# Fitting an antibody to a DUF2087 domain

This site on a DUF2087 domain-containing protein from unclassified Chloroflexota mixes acidic, basic and small nonpolar side chains across helices, strands and loops. An antibody Fv must cover the nonpolar spots while accommodating the charges beside them. Every structure and verdict here comes from computer prediction, with no laboratory measurement behind it.

Target: MARLAPTPEEAKTLRSYLVDGRLTTIPAHEKKRRIVLRFLLERVFTEDRDYPEKEVNQRLALFHPDVASLRRYLVDGGHADREGGTYRRRGFRPEAPPTGT

Starting antibody: VH: DVQLQESGPSLVKPSQTLSLTCSVTGDSITSDLWSWIRKFPGNRLEYMGYVASIGLAIYNPSLKSRISITRDTSKNQYYLDLNSVTTEDTATYYCANFDLDYWGQGTLVTVSA VL: DIVLTQSPATLSVTPGNSVSLSCRASQSIRDNLHWYQQKSHESPRLLIKYASERMSGIPSRFRGRGRGTRFRLSINSVETEDFGMYFCQQEHGAVFTFGGGTKLEIK

Structure prediction before any mutation:
């Protein structure tokens, strides 16, 4: 499994919100929140498979106890799909964005 | 299957600490997050909070300075401590998993002088 | 705090008829609304997650719908075993809250 290195701006954001490998808070600003959620996505959904919600909760809780909000942000932000109590990561590796329209 | 059972005193005096134990069987408490909920006379439910696998917890702000939820993985138990109780804390107390699809039977705790 | 308002407080119905229970949220909670049944002397039972996802073993006569601030639980052809309390609960933020409940009773 491969992870993309953060840009310098992304790395600065992650340093602001991660202390000893845990989130101090979930960012309120959408741009910063997306960076944090991508960081979590790569560490929670480490395999290309379905994850039951109970497993997702346990993995997210290693980073911050508000797992309900994190799950909601992951789905609403298009990072993961939820179906019937299971979660699946979208795009196991980042792809070039589609040509703009 | 997962089973939960509350235990503790049924009567607590005002100003004392209400302490309850939830015993979990059929699963390890490290495999889920674990909640406390209470039902007041008149059928009002209040979510009190939960504890995660590393011992980090989220509490209802209405209880924030009075509540502690902890766990002991070696006993497969988790605990509720509610400090400085008043008669308004009289309720049936339930333990449950985070998803609230497994509940204990509930235990009535009366706070009375 | 997100307040959930359930109506009606009491709903009387003859078995075989259909009913609809209402839950309104004080702010948008998207689909983060769950429904529970509690019969006398029993613990609450989760019926529906995320507004419309029926839990395993829940009869198909239970249907949930809604998004945002307005949610409904429908029970098609009520059976005698369905009488009891019904609660909605939100899981939108860190602080979960329950509605005040609807008592479903025999007419």
């Amino acid at each position: 499994m491969a992870r993309l290195a953060p840009t310098p701006e992304e790395a600065k954001t992650l340093r602001s919100y991660l202390v000893d490998g845990r989130l101090t808070t979930i960012p309120a600003h959408e741009k910063k929140r997306r960076i944090v959620l991508r960081f979590l996505l790569e560490r929670v959904f480490t395999e290309d498979r379905d994850y039951p919600e109970k497993e997702v909760n346990q993995r997210l809780a290693l980073f911050h106890p508000d797992v309900a909000s994190l799950r909601r942000y992951l789905v609403d932000g298009g990072h993961a799909d939820r179906e019937g109590g299971t979660y699946r990561r979208r795009g196991f590796r980042p792809e070039a964005p589609p040509t703009g329209t | 299957d997962v089973q939960l059972q509350e235990s503790g005193p049924s009567l607590v005096k005002p100003s004392q600490t209400l302490s309850l134990t939830c015993s979990v069987t059929g699963d390890s408490i490290t495999s889920d997050l674990w909640s406390w909920i209470r039902k007041f006379p008149g059928n009002r439910l209040e979510y009190m909070g939960y504890v995660a696998s590393i011992g980090l917890a989220i509490y209802n702000p209405s209880l924030k300075s009075r509540i502690s939820i902890t766990r002991d993985t070696s006993k497969n138990q988790y605990y509720l401590d509610l400090n400085s109780v008043t008669t308004e804390d009289t309720a049936t107390y339930y333990c449950a998993n985070f998803d609230l699809d497994y509940w204990g039977q509930g235990t009535l705790v009366t706070v009375s002088a | 705090d997100i307040v959930l308002t359930q109506s009606p407080a009491t709903l009387s119905v003859t078995p075989g008829n259909s009913v609809s229970l209402s839950c309104r949220a004080s702010q948008s909670i998207r689909d983060n609304l769950h429904w529970y049944q509690q019969k006398s002397h029993e613990s609450p039972r989760l019926l529906i997650k995320y507004a419309s996802e029926r839990m395993s073993g829940i009869p198909s006569r239970f249907r949930g719908r809604g998004r945002g601030t307005r949610f409904r639980l429908s029970i098609n052809s009520v059976e005698t075993e369905d009488f009891g309390m019904y609660f909605c609960q939100q899981e939108h933020g860190a602080v979960f809250t329950f509605g005040g409940g609807t008592k479903l009773e025999i007419k």

Numbering runs sequentially along each chain. Each candidate is built on, and compared with, the best design so far, called the incumbent.

## The second heavy-chain loop

Q: Heavy-chain Ile58 rests against target Pro65. What happens to predicted affinity on changing isoleucine 58 to leucine?

A: It holds steady, and the incumbent stays. Leucine touches Pro65 and Asp66, while nearby contacts rearrange. Either isomer apparently covers the proline adequately.

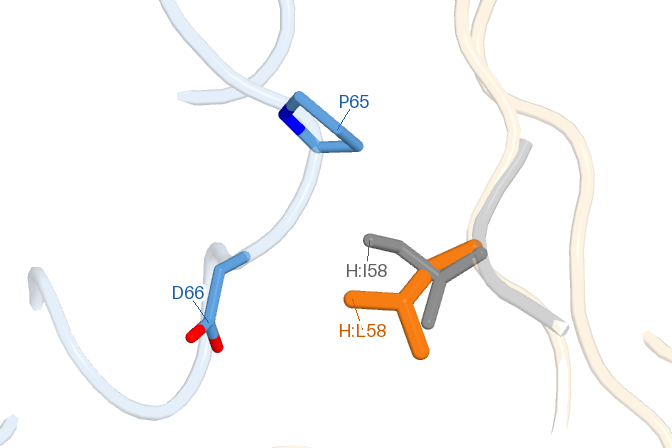
Heavy-chain isoleucine 58 to leucine beside Pro65 and Asp66, with the old side chain gray, the new one orange and target residues blue. Here and below, any dashes link polar atoms that lie close in one sampled model; the text goes by what most predictions agree on, which may be fewer bonds.

Q: Heavy-chain Ser53 hydrogen-bonds to target Gln58. True or false: with serine 53 to glutamate, predicted binding falls short of the incumbent's.

A: True, so serine stays. No reliable bound structure emerges. A longer, charged side chain may fit poorly where a small hydroxyl reaches Gln58.

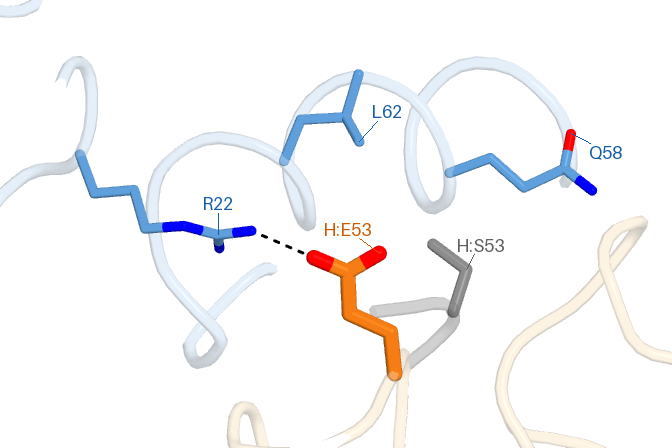
Heavy-chain serine 53 to glutamate, with target Arg22, Gln58 and Leu62.

## Around the light-chain aromatics

Q: Light-chain Tyr50 hydrogen-bonds to target Glu53 and Arg71 and lies against Arg82. How does tyrosine 50 to isoleucine fare in the prediction?

A: It fares worse and is dropped. Its placement is uncertain, but isoleucine has neither the hydroxyl nor the flat ring, a likely reason.

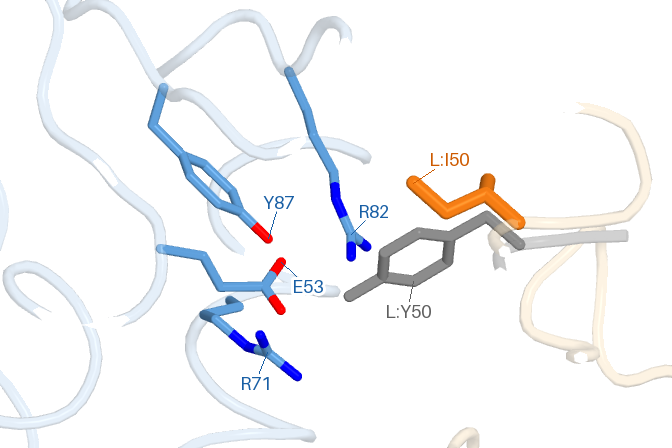
Light-chain tyrosine 50 to isoleucine, with target Glu53, Arg71, Arg82 and Tyr87.

Q: Heavy-chain Asp27 forms a salt bridge with target Lys54, and light-chain Phe96 covers target Ala68. Is predicted binding gained or reduced with aspartate 27 to phenylalanine plus phenylalanine 96 to lysine?

A: Reduced, and neither change is kept. The complex cannot be modelled with confidence. Removing a charge pair and putting charge against alanine could each hurt, but their effects cannot be separated.

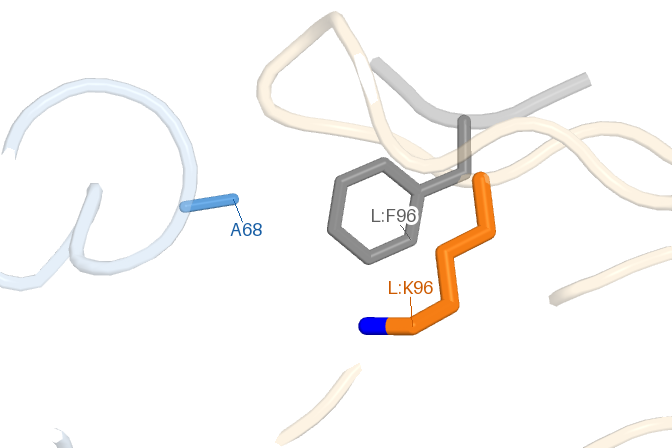
Light-chain phenylalanine 96 to lysine beside target Ala68.

Q: Back at light-chain Tyr50, among target Glu53, Arg71 and Arg82, is predicted binding lost with tyrosine 50 to aspartate?

A: Yes, it declines sharply, with no dependable pose, so tyrosine stays. Like isoleucine, aspartate lacks the ring and its reach. Despite the nearby arginines, it may also be repelled by target Glu53.

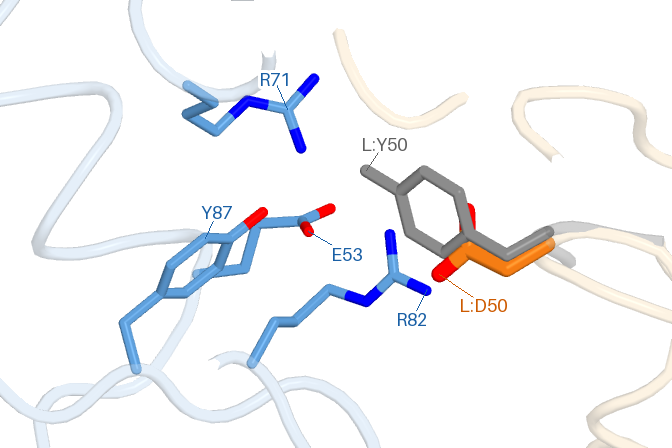
Light-chain tyrosine 50 to aspartate, overlaid on the incumbent's pose, with target Glu53, Arg71, Arg82 and Tyr87.

Q: Light-chain Phe96 sits on target Ala68. Does phenylalanine 96 to tyrosine improve modelled recognition?

A: No, it worsens, and the candidate is discarded. The binding geometry is unresolved. This spot may disfavor polar groups, which would also fit the lysine candidate.

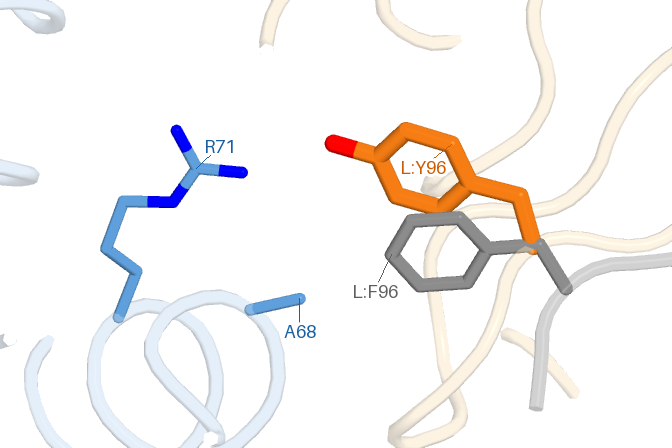
Light-chain phenylalanine 96 to tyrosine, with target Ala68 and Arg71.

## Loop positions around the contact patch

Q: Heavy-chain Ile29 only grazes target Gln58. What happens to predicted affinity with isoleucine 29 to valine?

A: It stays about level, and the incumbent remains. Valine makes no lasting target contact, and heavy-chain Ile54 loses touch with target Leu62. Position 29 seems to contribute little directly.

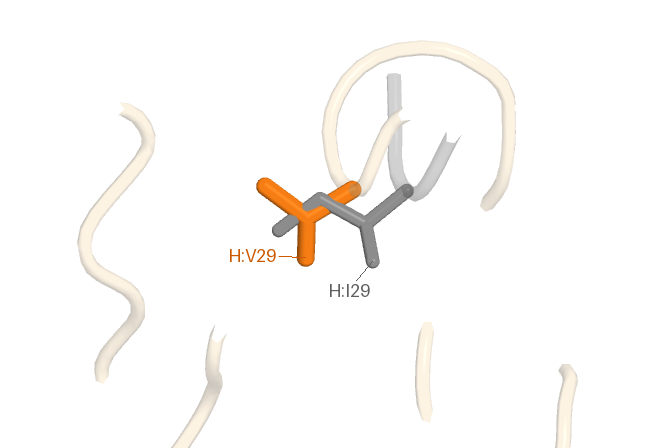
Heavy-chain isoleucine 29 to valine, with no target residue near enough to draw.

Q: Light-chain Ala94 brushes target Asp66 and Ser69. True or false: with alanine 94 to proline, predicted binding falls short of the incumbent's.

A: False; it improves, making this the new incumbent. Proline touches the same residues just as lightly. Heavy-chain Ala52 now meets target Pro65, while light-chain Glu91 leaves target Ala68. The contacts offer no clear explanation, though proline may stiffen the loop.

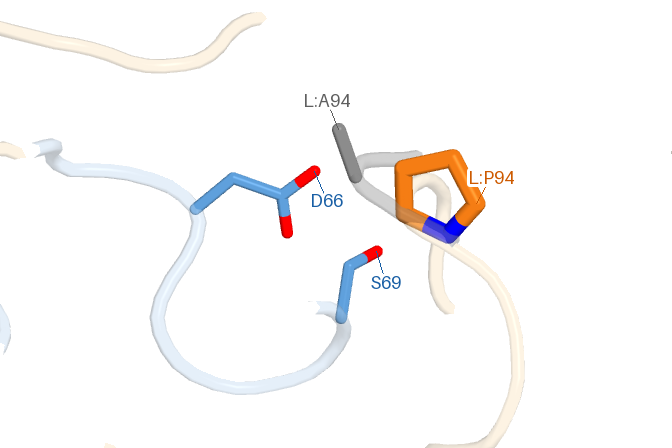
Light-chain alanine 94 to proline, with target Asp66 and Ser69.

Q: In the incumbent, heavy-chain Asp99 pairs with target Lys54 but lies near the like-charged target Glu53. How does aspartate 99 to glutamine fare in the prediction?

A: It fares better and is carried forward. Glutamine hydrogen-bonds to Glu53, probably replacing repulsion with attraction. Lys54 gains a salt bridge to heavy-chain Asp27 and trades its bridge to heavy-chain Asp32 for packing.

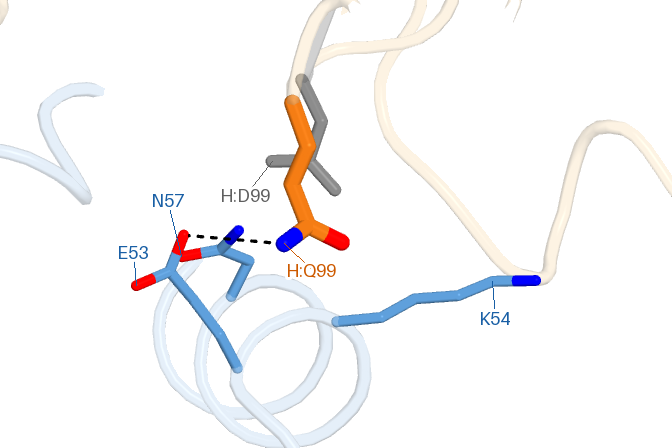
Heavy-chain aspartate 99 to glutamine, with target Glu53, Lys54 and Asn57.

Q: Light-chain Arg30 lies against target Asp76 and forms a salt bridge with it. Is predicted binding gained or reduced with arginine 30 to tyrosine?

A: Reduced, so the change is dropped. Tyrosine hardly reaches Asp76, apparently giving up the charge pair with nothing in return.

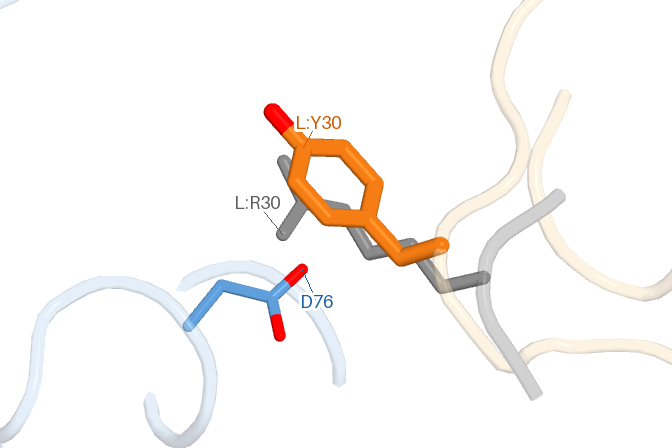
Light-chain arginine 30 to tyrosine beside target Asp76.

Q: Heavy-chain Ala52 makes glancing contact with target Ala61. Is predicted binding lost with alanine 52 to threonine?

A: No, it is gained, and this candidate takes over. Threonine nestles against target Ala61 and Pro65, plausibly filling spare room. Elsewhere, light-chain Glu53 forms a salt bridge with target Arg82.

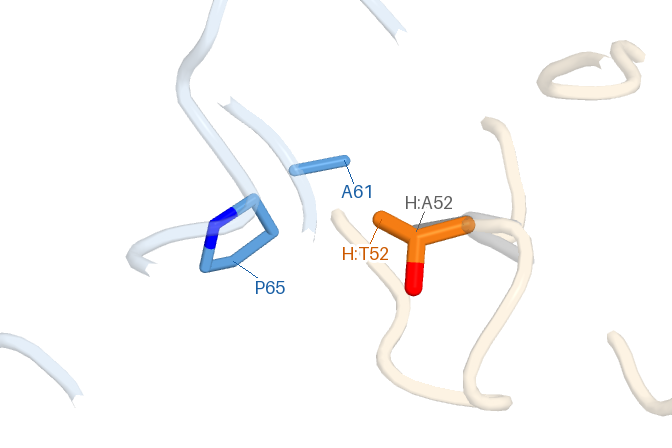
Heavy-chain alanine 52 to threonine, with target Ala61 and Pro65.

## Around the first loop of each chain

Q: Heavy-chain Ser31 skims target Lys54 and Gln58, while heavy-chain Asp32 leans on Lys54 and makes a backbone hydrogen bond to Gln58. Does serine 31 to histidine plus aspartate 32 to leucine improve modelled recognition?

A: No, it worsens greatly, and both are discarded. The pose is too uncertain to interpret. Extra bulk or the loss of an acid near Lys54 could be responsible, but neither change is tested alone.

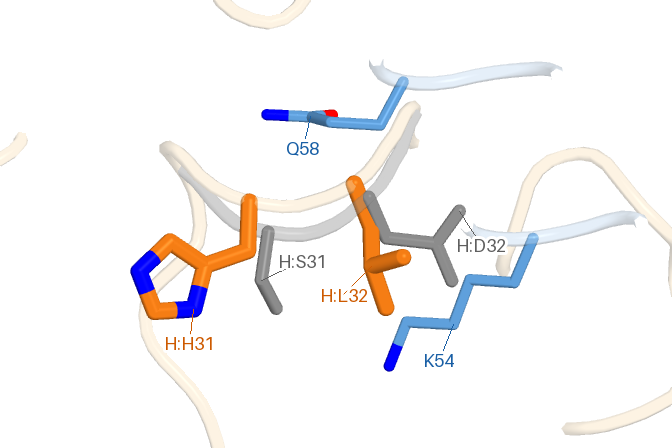
Heavy-chain serine 31 to histidine and aspartate 32 to leucine, overlaid on the incumbent's pose, with target Lys54 and Gln58.

Q: Light-chain Arg30 pairs with target Asp76, and light-chain Glu53 with target Arg82. What happens to predicted affinity with arginine 30 to glycine plus glutamate 53 to leucine?

A: It rises, and both changes join the incumbent. Glycine has no stable target contact, while leucine settles against target Gly84. Both salt bridges are therefore dispensable in this combination. Leucine's packing may offset their loss, or glycine may suit the loop better than tyrosine, but neither can be credited alone.

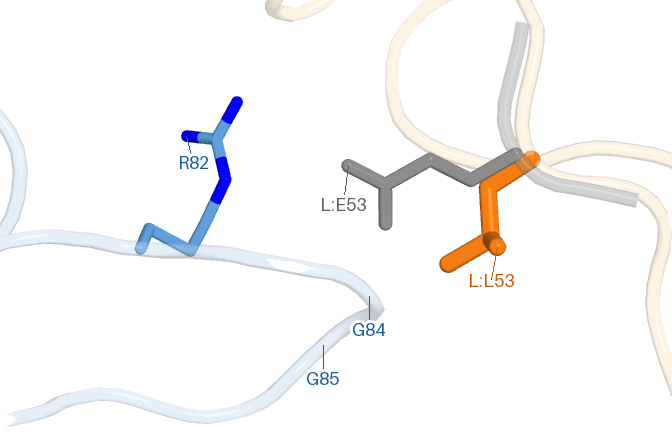
Light-chain glutamate 53 to leucine, with target Arg82, Gly84 and Gly85.

Q: Heavy-chain Leu33 covers target Asn57, Ala61 and Val67, and heavy-chain Leu56 rests on target Pro65. True or false: with leucine 33 to alanine plus leucine 56 to serine, predicted binding falls short of the incumbent's.

A: True, by a wide margin, so both leucines stay. Alanine loses steady contact with the target. Serine still touches Pro65, but heavy-chain Tyr50 stops packing there. Thinner nonpolar cover is the likely cause, though the blame cannot be divided.

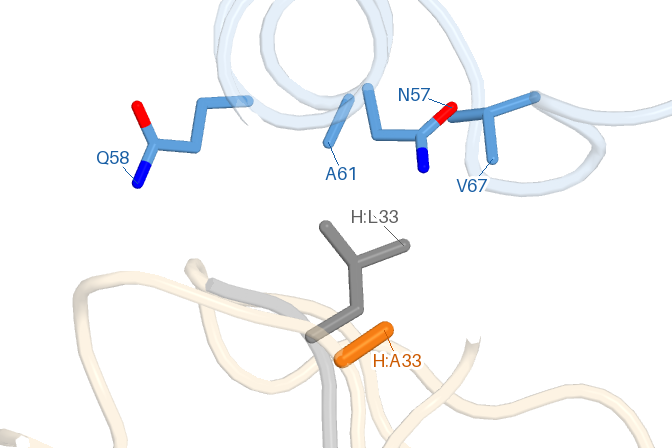
Heavy-chain leucine 33 to alanine, with target Asn57, Gln58, Ala61 and Val67.

Q: Light-chain Asp31 forms a salt bridge with target Arg82. How does aspartate 31 to threonine fare in the prediction?

A: It fares far worse and is dropped. Threonine scarcely meets Arg82, the antibody shifts, and light-chain Tyr50 loses a hydrogen bond to target Tyr87. With light-chain Glu53 already replaced, Asp31 is probably the charge that anchors Arg82.

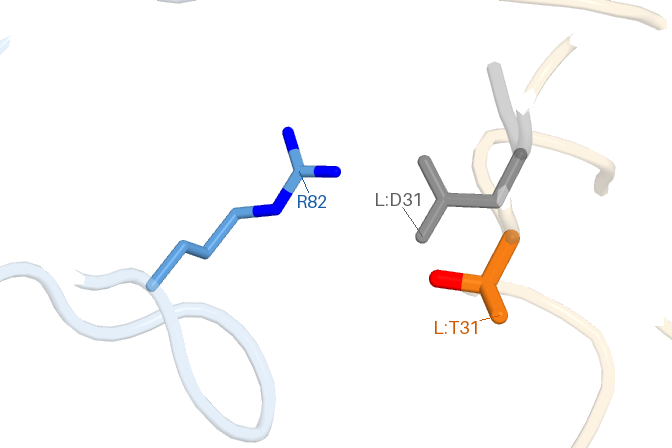
Light-chain aspartate 31 to threonine beside target Arg82.

## What the target wants

The best design carries heavy-chain Thr52 and Gln99 and light-chain Gly30, Leu53 and Pro94. It is predicted to bind far better than the starting antibody, with a confidently modelled interface.

Final antibody: VH: DVQLQESGPSLVKPSQTLSLTCSVTGDSITSDLWSWIRKFPGNRLEYMGYVTSIGLAIYNPSLKSRISITRDTSKNQYYLDLNSVTTEDTATYYCANFQLDYWGQGTLVTVSA VL: DIVLTQSPATLSVTPGNSVSLSCRASQSIGDNLHWYQQKSHESPRLLIKYASLRMSGIPSRFRGRGRGTRFRLSINSVETEDFGMYFCQQEHGPVFTFGGGTKLEIK

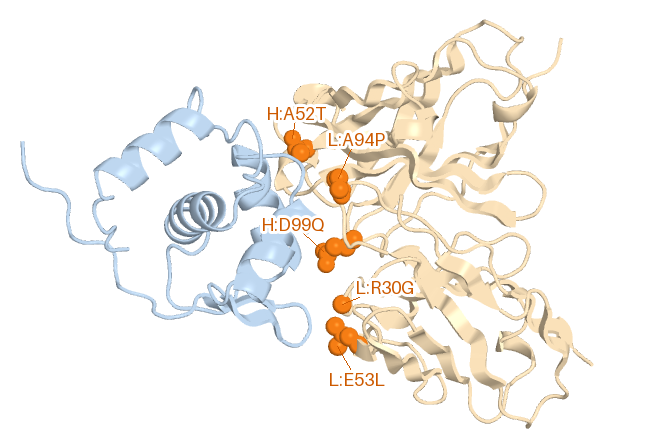
The whole final complex, with the target pale blue, the antibody pale orange and the changed side chains as orange spheres.

The predictions favor nonpolar cover over target Ala61, Pro65 and Val67, supplied by heavy-chain Leu33, Tyr50, Thr52, Leu56, Ile58 and Phe98, with leucine also acceptable at 58. Target Ala68 prefers phenylalanine at light-chain 96, and Gln58 suits a small hydrogen-bonding residue at heavy-chain 53.

Among the charges, they favor light-chain Asp31 against target Arg82, light-chain Tyr50 between target Glu53 and Arg71, and a neutral amide at heavy-chain 99. Heavy-chain Asp27 and Asp32 remain beside target Lys54, though neither is tested alone. Proline is preferred at light-chain 94, and light-chain Gly30 and Leu53 are supported only as a pair.

The predictions argue against shrinking heavy-chain Leu33 and Leu56 together, or replacing heavy-chain Ser31 and Asp32 together with bulkier residues. They also disfavor glutamate at heavy-chain 53 and, in the light chain, tyrosine at 30, a polar group at 96, and the loss of Tyr50's ring or Asp31's charge.